# Reading a minibinder's interface with a RelE/ParE toxin

The starting design is a 76-residue minibinder that rests its second and fifth helices against a type II toxin-antitoxin system RelE/ParE family toxin from Parabacteroides. All structures and outcomes here are computed predictions, and none comes from an experiment.

Target sequence: MGKRKLIWSQSALNDMTEIFDYYNKRNKSKTYSTKLLGEFRAIMCLILSSPRMGIKTEDENIRYVLSGNYALFYEIKSCTIEVLIVWDCRQSPGRLEMCIRQRR

Starting binder: SRGEEMLERARRLQDEGATLSEAQQAAADFVFLFSPADVARDPSAREARRILLEILEPFAEDPVARFLSSFLDAMQ

Backbone model:
């Protein structure tokens, strides 16, 4: 029935803040973080319109999409889509799996 | 429209008093829904941006709120 609402977990907000703060400080400019934000904006619009487009995980309700070096993990619920983690794909897969389990 | 819906949401939060979580959620939604060009073209989005900055001001010590404020500020 209606469109789902987007909800950001606290962890996902922290993840994004750390990523953007890193690039802003390293580059002494918001140019790259602004570009990255635009890419995340585009993929989030796609997820809202087509929630099942993401790659399935072992948890039936959790999927992810890739944007550059980042994976955006989200949970599909009846009325909401919750962004759970924004993950740098260059990090250890084992750590990522632990973070997802802690969210359950 | 998206701009009018966001403006209504921002006004409601300001009138009722937003929690940190509500402020973060609304600001994050705005940042991911509106490009700087969208804000430039839509008076409702511009006003929503302004109100969201006001809503975030009491939370300036929070790193997420501070970061979201910096992106909202840059959309001008």
């Amino acid at each position: 029935m209606g469109k789902r609402k987007l909800i950001w977990s606290q962890s996902a907000l922290n993840d994004m803040t750390e990523i953007f703060d890193y690039y802003n400080k390293r580059n002494k400019s918001k140019t790259y973080s602004t570009k990255l934000l635009g890419e995340f904006r585009a993929i989030m619009c796609l997820i809202l319109s087509s929630p099942r487009m993401g790659i399935k995980t072992e948890d039936e309700n959790i999927r992810y999409v890739l944007s550059g070096n980042y994976a955006l993990f989200y949970e599909i619920k009846s009325c909401t889509i919750e962004v759970l983690i924004v993950w740098d794909c260059r990090q250890s897969p084992g750590r990522l799996e632990m973070c997802i389990r802690q969210r359950r | 429209s998206r701009g009018e819906e966001m403006l209504e949401r921002a006004r409601r939060l300001q009138d009722e008093g937003a929690t940190l979580s509500e402020a973060q959620q609304a600001a994050a939604d705005f940042v991911f829904l509106f490009s700087p060009a969208d804000v430039a073209r839509d008076p409702s989005a511009r006003e929503a941006r302004r109100i969201l900055l006001e809503i975030l001001e009491p939370f300036a010590e929070d790193p997420v709120a501070r970061f979201l404020s910096s992106f909202l500020d840059a959309m001008q």

On binder helix 2, F32 sits among the target's W8, M16, L37, F40 and R41, while Q25 hydrogen-bonds to the backbone of W8, on a target strand. Binder helix 5 lays V64, F67 and F71 across a helical surface that includes target L13, T17, F20 and L37. Each variant is made from the best design so far, the incumbent, and compared with it.

## 1. A74E

Gain, loss or no change from A74E? A predicted gain, and the variant becomes the incumbent. On helix 5, alanine makes no lasting contact, whereas glutamate reaches target K30 and forms a salt bridge. Pairing these opposite charges plausibly supplies the benefit in this design.

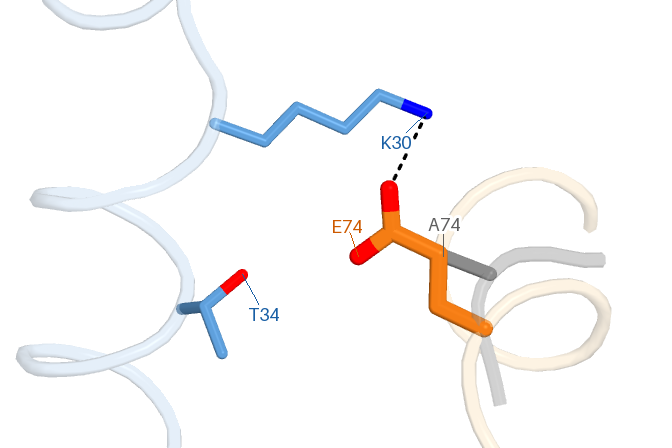
A74E beside target K30 and T34, with the old side chain gray, the new one orange and target residues blue. The close-ups each come from a single predicted structure, whose polar contacts are dashed; the description keeps to bonds found in a majority of the models.

## 2. V64A

Might the V64A variant be expected to bind more poorly? Yes, poorer binding is expected, so valine stays. This helix 5 valine leans on target L13, while alanine only grazes target T17. Binder S70 gains a hydrogen bond to target K30, but that apparently cannot repay the lost hydrophobic contact.

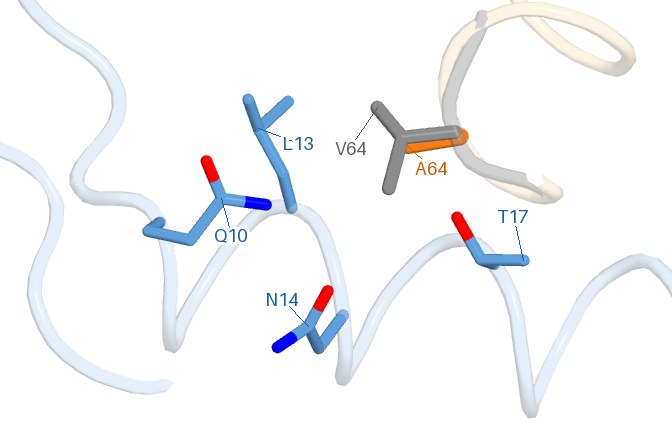
V64A with target Q10, L13, N14 and T17.

## 3. Q24M

Does Q24M favour binding or disfavour it? It strongly disfavours it in the prediction, and is dropped. Glutamine on helix 2 lies against target L13, whereas methionine merely brushes L13 and nearby Q10. A greasier side chain seems to be no help when it fits less closely.

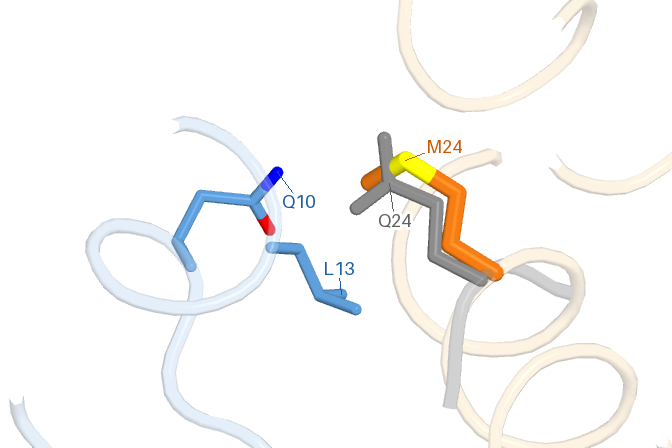
Q24M near target Q10 and L13.

## 4. F32Y

Is F32Y a gain, a loss or no change? A computed loss, so the incumbent stands. Both rings reach from helix 2 to target W8, M16 and L37, but tyrosine trades target F40 for F20. Its polar hydroxyl may be hard to accommodate in this hydrophobic pocket.

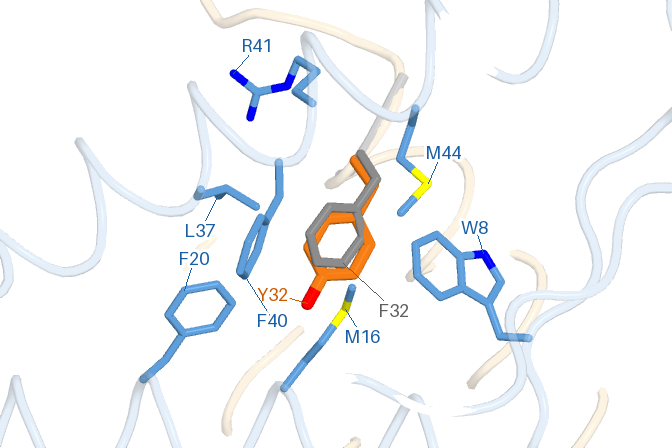
F32Y among target W8, M16, F20, L37 and F40.

## 5. F67M

Should we expect poorer binding from F67M? No; it should bind far better, and it becomes the incumbent. On helix 5, phenylalanine touches target M16, T17 and F20, and methionine keeps T17 and F20. Binder S70 adds a hydrogen bond to target K30, though that also appears with the unsuccessful V64A. A flexible side chain may settle more easily than a rigid ring, but the contacts alone do not explain so large a gain.

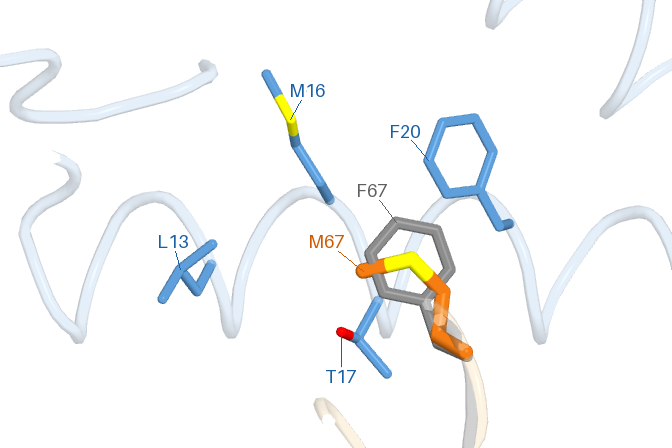
F67M with target L13, M16, T17 and F20.

## 6. V31Q

Does V31Q help or hinder binding? It is predicted to hinder it greatly, and valine is kept. Either residue at this helix 2 position touches target L37 and hydrogen-bonds through its backbone to target R41. Elsewhere, although some new contacts form, binder Q24 loses its packing with target L13, as do binder Q25 and A28 with target W8. The longer, polar side chain may unseat the helix.

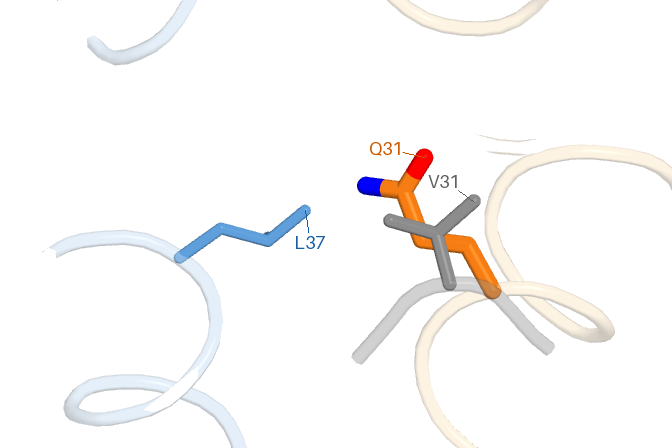
V31Q next to target L37.

## 7. Q25I

Gain, loss or no change with Q25I? A large predicted loss, so it is discarded. Glutamine on helix 2 rests against target W8 and hydrogen-bonds to its backbone. Isoleucine's side chain cannot make that bond and finds no stable partner. Binder A28 and D29 also lose their contacts with target W8, suggesting that the glutamine helps hold its neighbours in place.

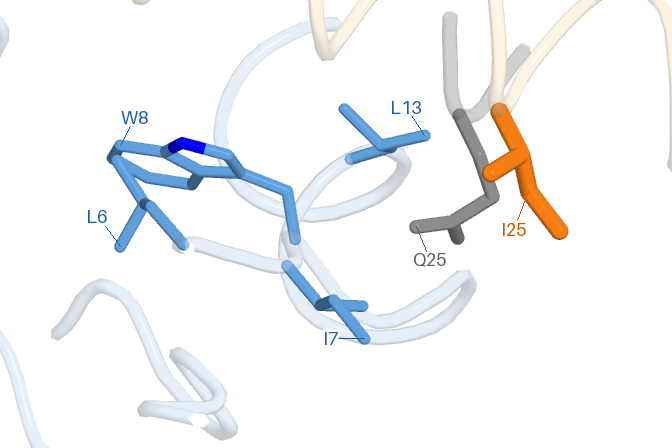
Q25I with target L6, I7, W8 and L13.

## 8. F32Y

Might F32Y be expected to weaken binding now that the binder carries M67? Yes, much poorer binding is expected, and phenylalanine remains. Here phenylalanine touches target W8, M16, F20, L37 and F40, and tyrosine loses both F20 and F40. Target F40 drops out in both tyrosine variants, supporting the inference that the hydroxyl spoils the fit.

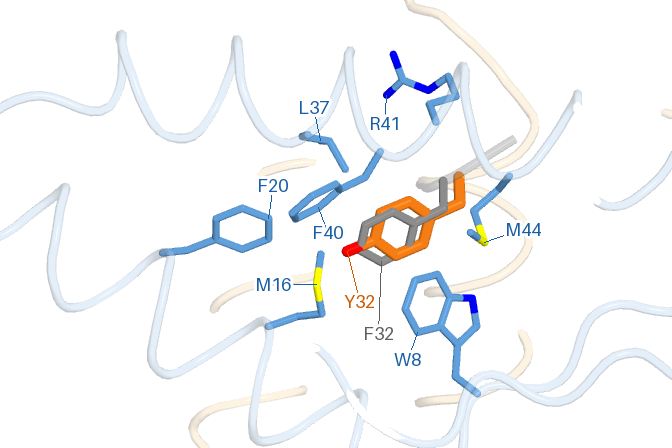
F32Y surrounded by target W8, M16, F20, L37 and F40.

## 9. D29N

Is binding favoured or disfavoured by D29N? Favoured, by prediction, making this the new incumbent. Aspartate on helix 2 hydrogen-bonds to target W8. Asparagine preserves that bond, nestles against target L6 and hydrogen-bonds to its backbone. An amide can donate a hydrogen bond where a carboxylate cannot, which probably suits this strand.

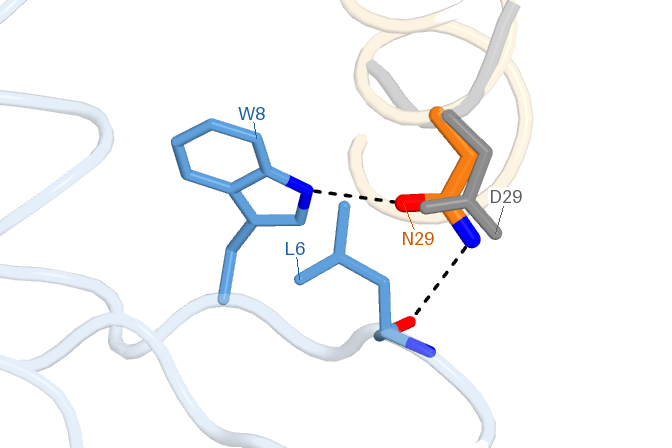
D29N beside target L6 and W8.

## 10. S35D

Does S35D bring a gain, a loss or no change? Essentially no predicted change, so serine stays. In the loop after helix 2, serine skims target R41, and aspartate makes fuller contact. Despite the opposite charges, no salt bridge appears, perhaps explaining the lack of benefit.

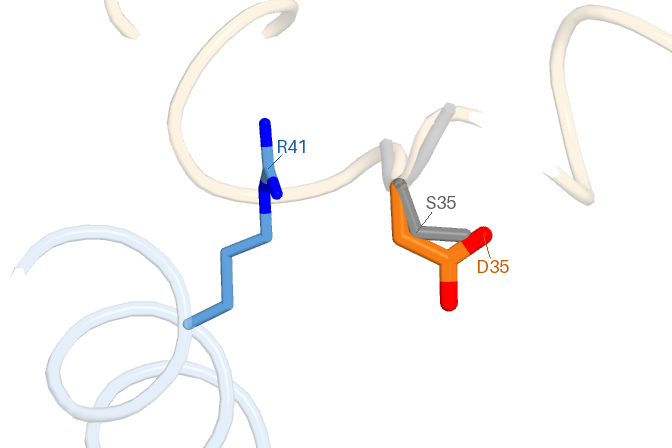
S35D near target R41.

## 11. M75D

Would M75D be expected to bind more poorly? No; binding should be similar, and the incumbent holds. Methionine on helix 5 has only a glancing contact with target R41, and aspartate has no persistent partner. The position seems too peripheral to matter much.

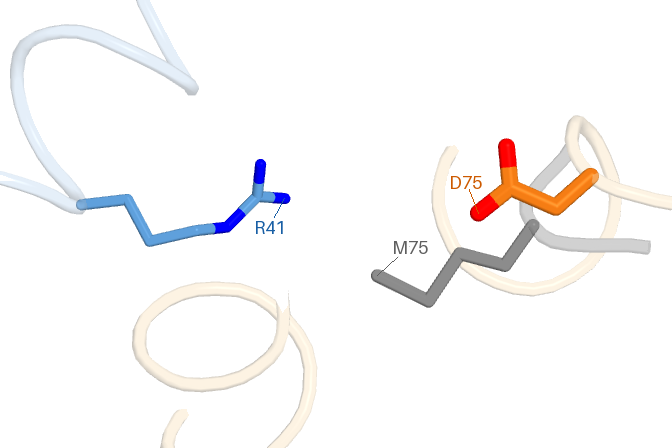
M75D with target R41.

## 12. F71Y

Does F71Y favour binding or disfavour it? Neither, the prediction suggests, and it is not adopted. On helix 5, tyrosine retains phenylalanine's contacts with target F20, K30 and L37, and exchanges packing against target S33 for hydrogen bonds to S33 and N24. Those bonds may only offset the cost of taking the hydroxyl out of water.

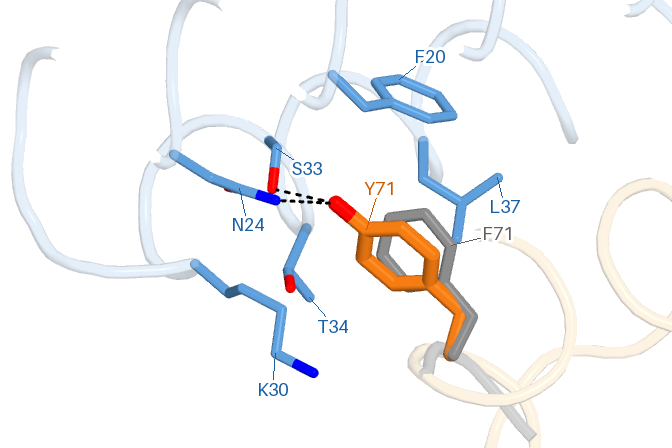
F71Y among target F20, N24, K30, S33 and L37.

## 13. A28W

Gain, loss or no change from A28W? A large computed loss, so alanine is retained. The small helix 2 residue tucks against target W8, while tryptophan reaches instead to target L13, M16 and F20. Binder F32 loses target F20, and binder N29 and L33 lose their packing with target L6. The bulky ring appears to win its contacts at its neighbours' expense.

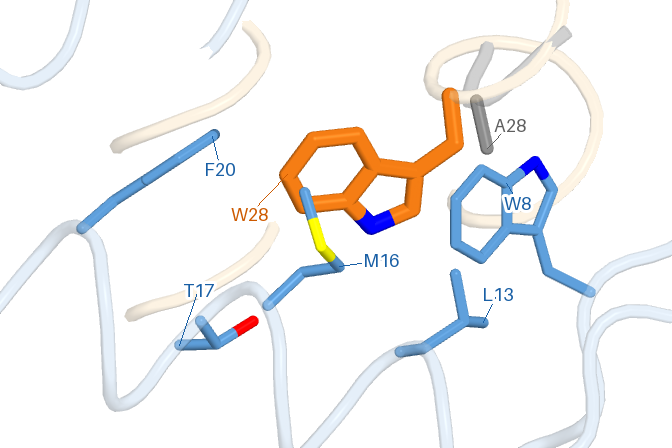
A28W with target W8, L13, M16, T17 and F20.

## 14. S70F

Is poorer binding expected from S70F? No; it should be about the same, and serine remains. This helix 5 serine hydrogen-bonds to target K30 through both backbone and side chain. Phenylalanine lies against that lysine instead, while binder F71 loses touch with it. The exchange seems roughly even.

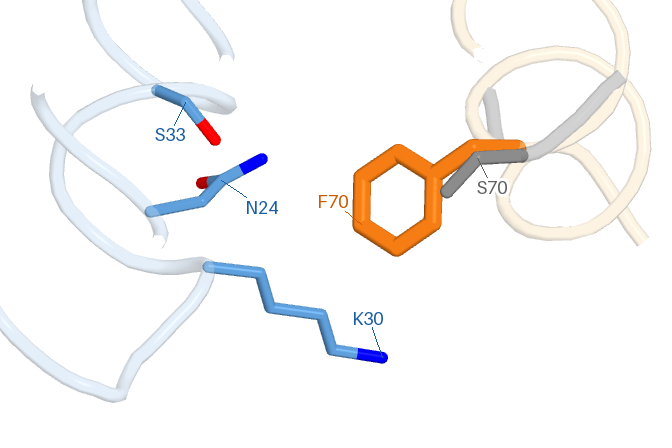
S70F beside target N24, K30 and S33.

## 15. E74A

Does E74A work for binding or against it? Neither, as modelled, so the incumbent keeps glutamate. Restoring alanine removes the salt bridge to target K30, along with binder F71's contact there. The bridge may matter less once M67 and N29 are in the binder, though the contacts do not show why.

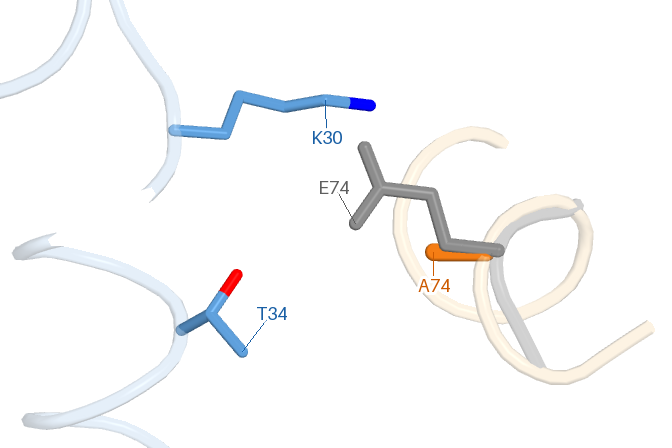
E74A with target K30 and T34.

## 16. F71N

Is the result of F71N a gain, a loss or no change? No appreciable predicted change, and phenylalanine stays. The ring touches target F20, K30, S33 and L37, while the smaller, polar asparagine keeps only L37. The contacts do not explain this tolerance, but it shows that a well-connected residue need not be essential.

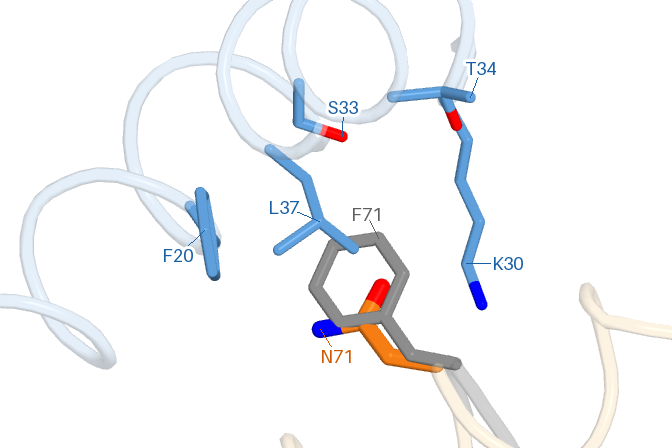
F71N among target F20, K30, S33, T34 and L37.

## 17. Q25L

Might the Q25L variant be expected to bind more poorly? Yes, weaker binding is expected, and glutamine is kept. Leucine still reaches from helix 2 to target W8 but cannot hydrogen-bond to its backbone. Since isoleucine also forfeits that bond, the amide is probably what this position needs.

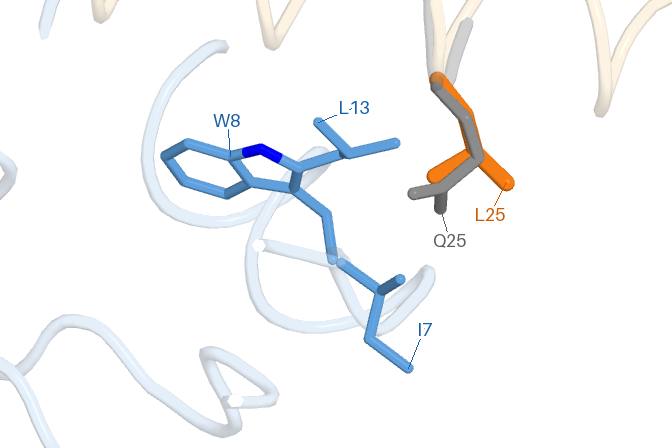
Q25L near target I7, W8 and L13.

## What this target wants from a binder

The best design overall carries D29N/F67M/A74E. It is predicted to bind far better than the start, and its interface is modelled with confidence.

Final binder: SRGEEMLERARRLQDEGATLSEAQQAAANFVFLFSPADVARDPSAREARRILLEILEPFAEDPVARMLSSFLDEMQ

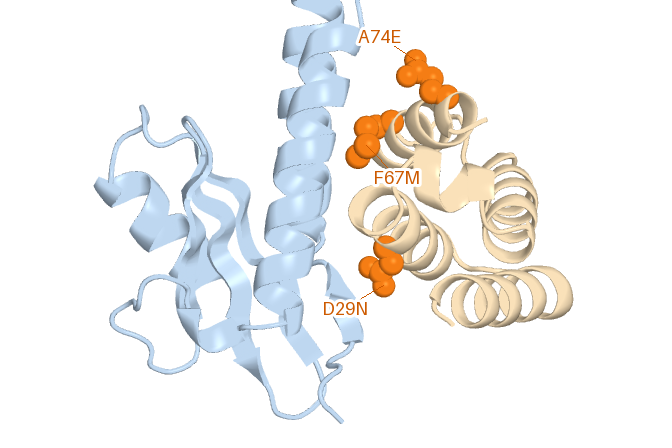
The whole final complex, with the target pale blue, the binder pale orange and the side chains changed by D29N/F67M/A74E as orange spheres.

The predictions favour a closely fitted helix 2. Binder F32 fills the hydrophobic pocket formed by target W8, M16, F20, L37 and F40, while the amides of binder Q25 and N29 hydrogen-bond to the backbone of target W8 and L6. Around them, the preferred binder residues are glutamine at 24, a small alanine at 28 and a compact, nonpolar valine at 31.

On helix 5, the predictions favour valine at 64 against target L13 and flexible methionine at 67 against target T17 and F20. Glutamate at 74 can help by pairing with target K30, although it is dispensable in the final design. Binder positions 35, 70, 71 and 75 tolerate the mutations tried without a predicted gain.

The changes predicted to cost binding are a hydroxyl on the ring at binder position 32, bulk at 28, a hydrophobic replacement for glutamine at 24 or 25, a longer polar side chain at 31 and a shorter side chain at 64.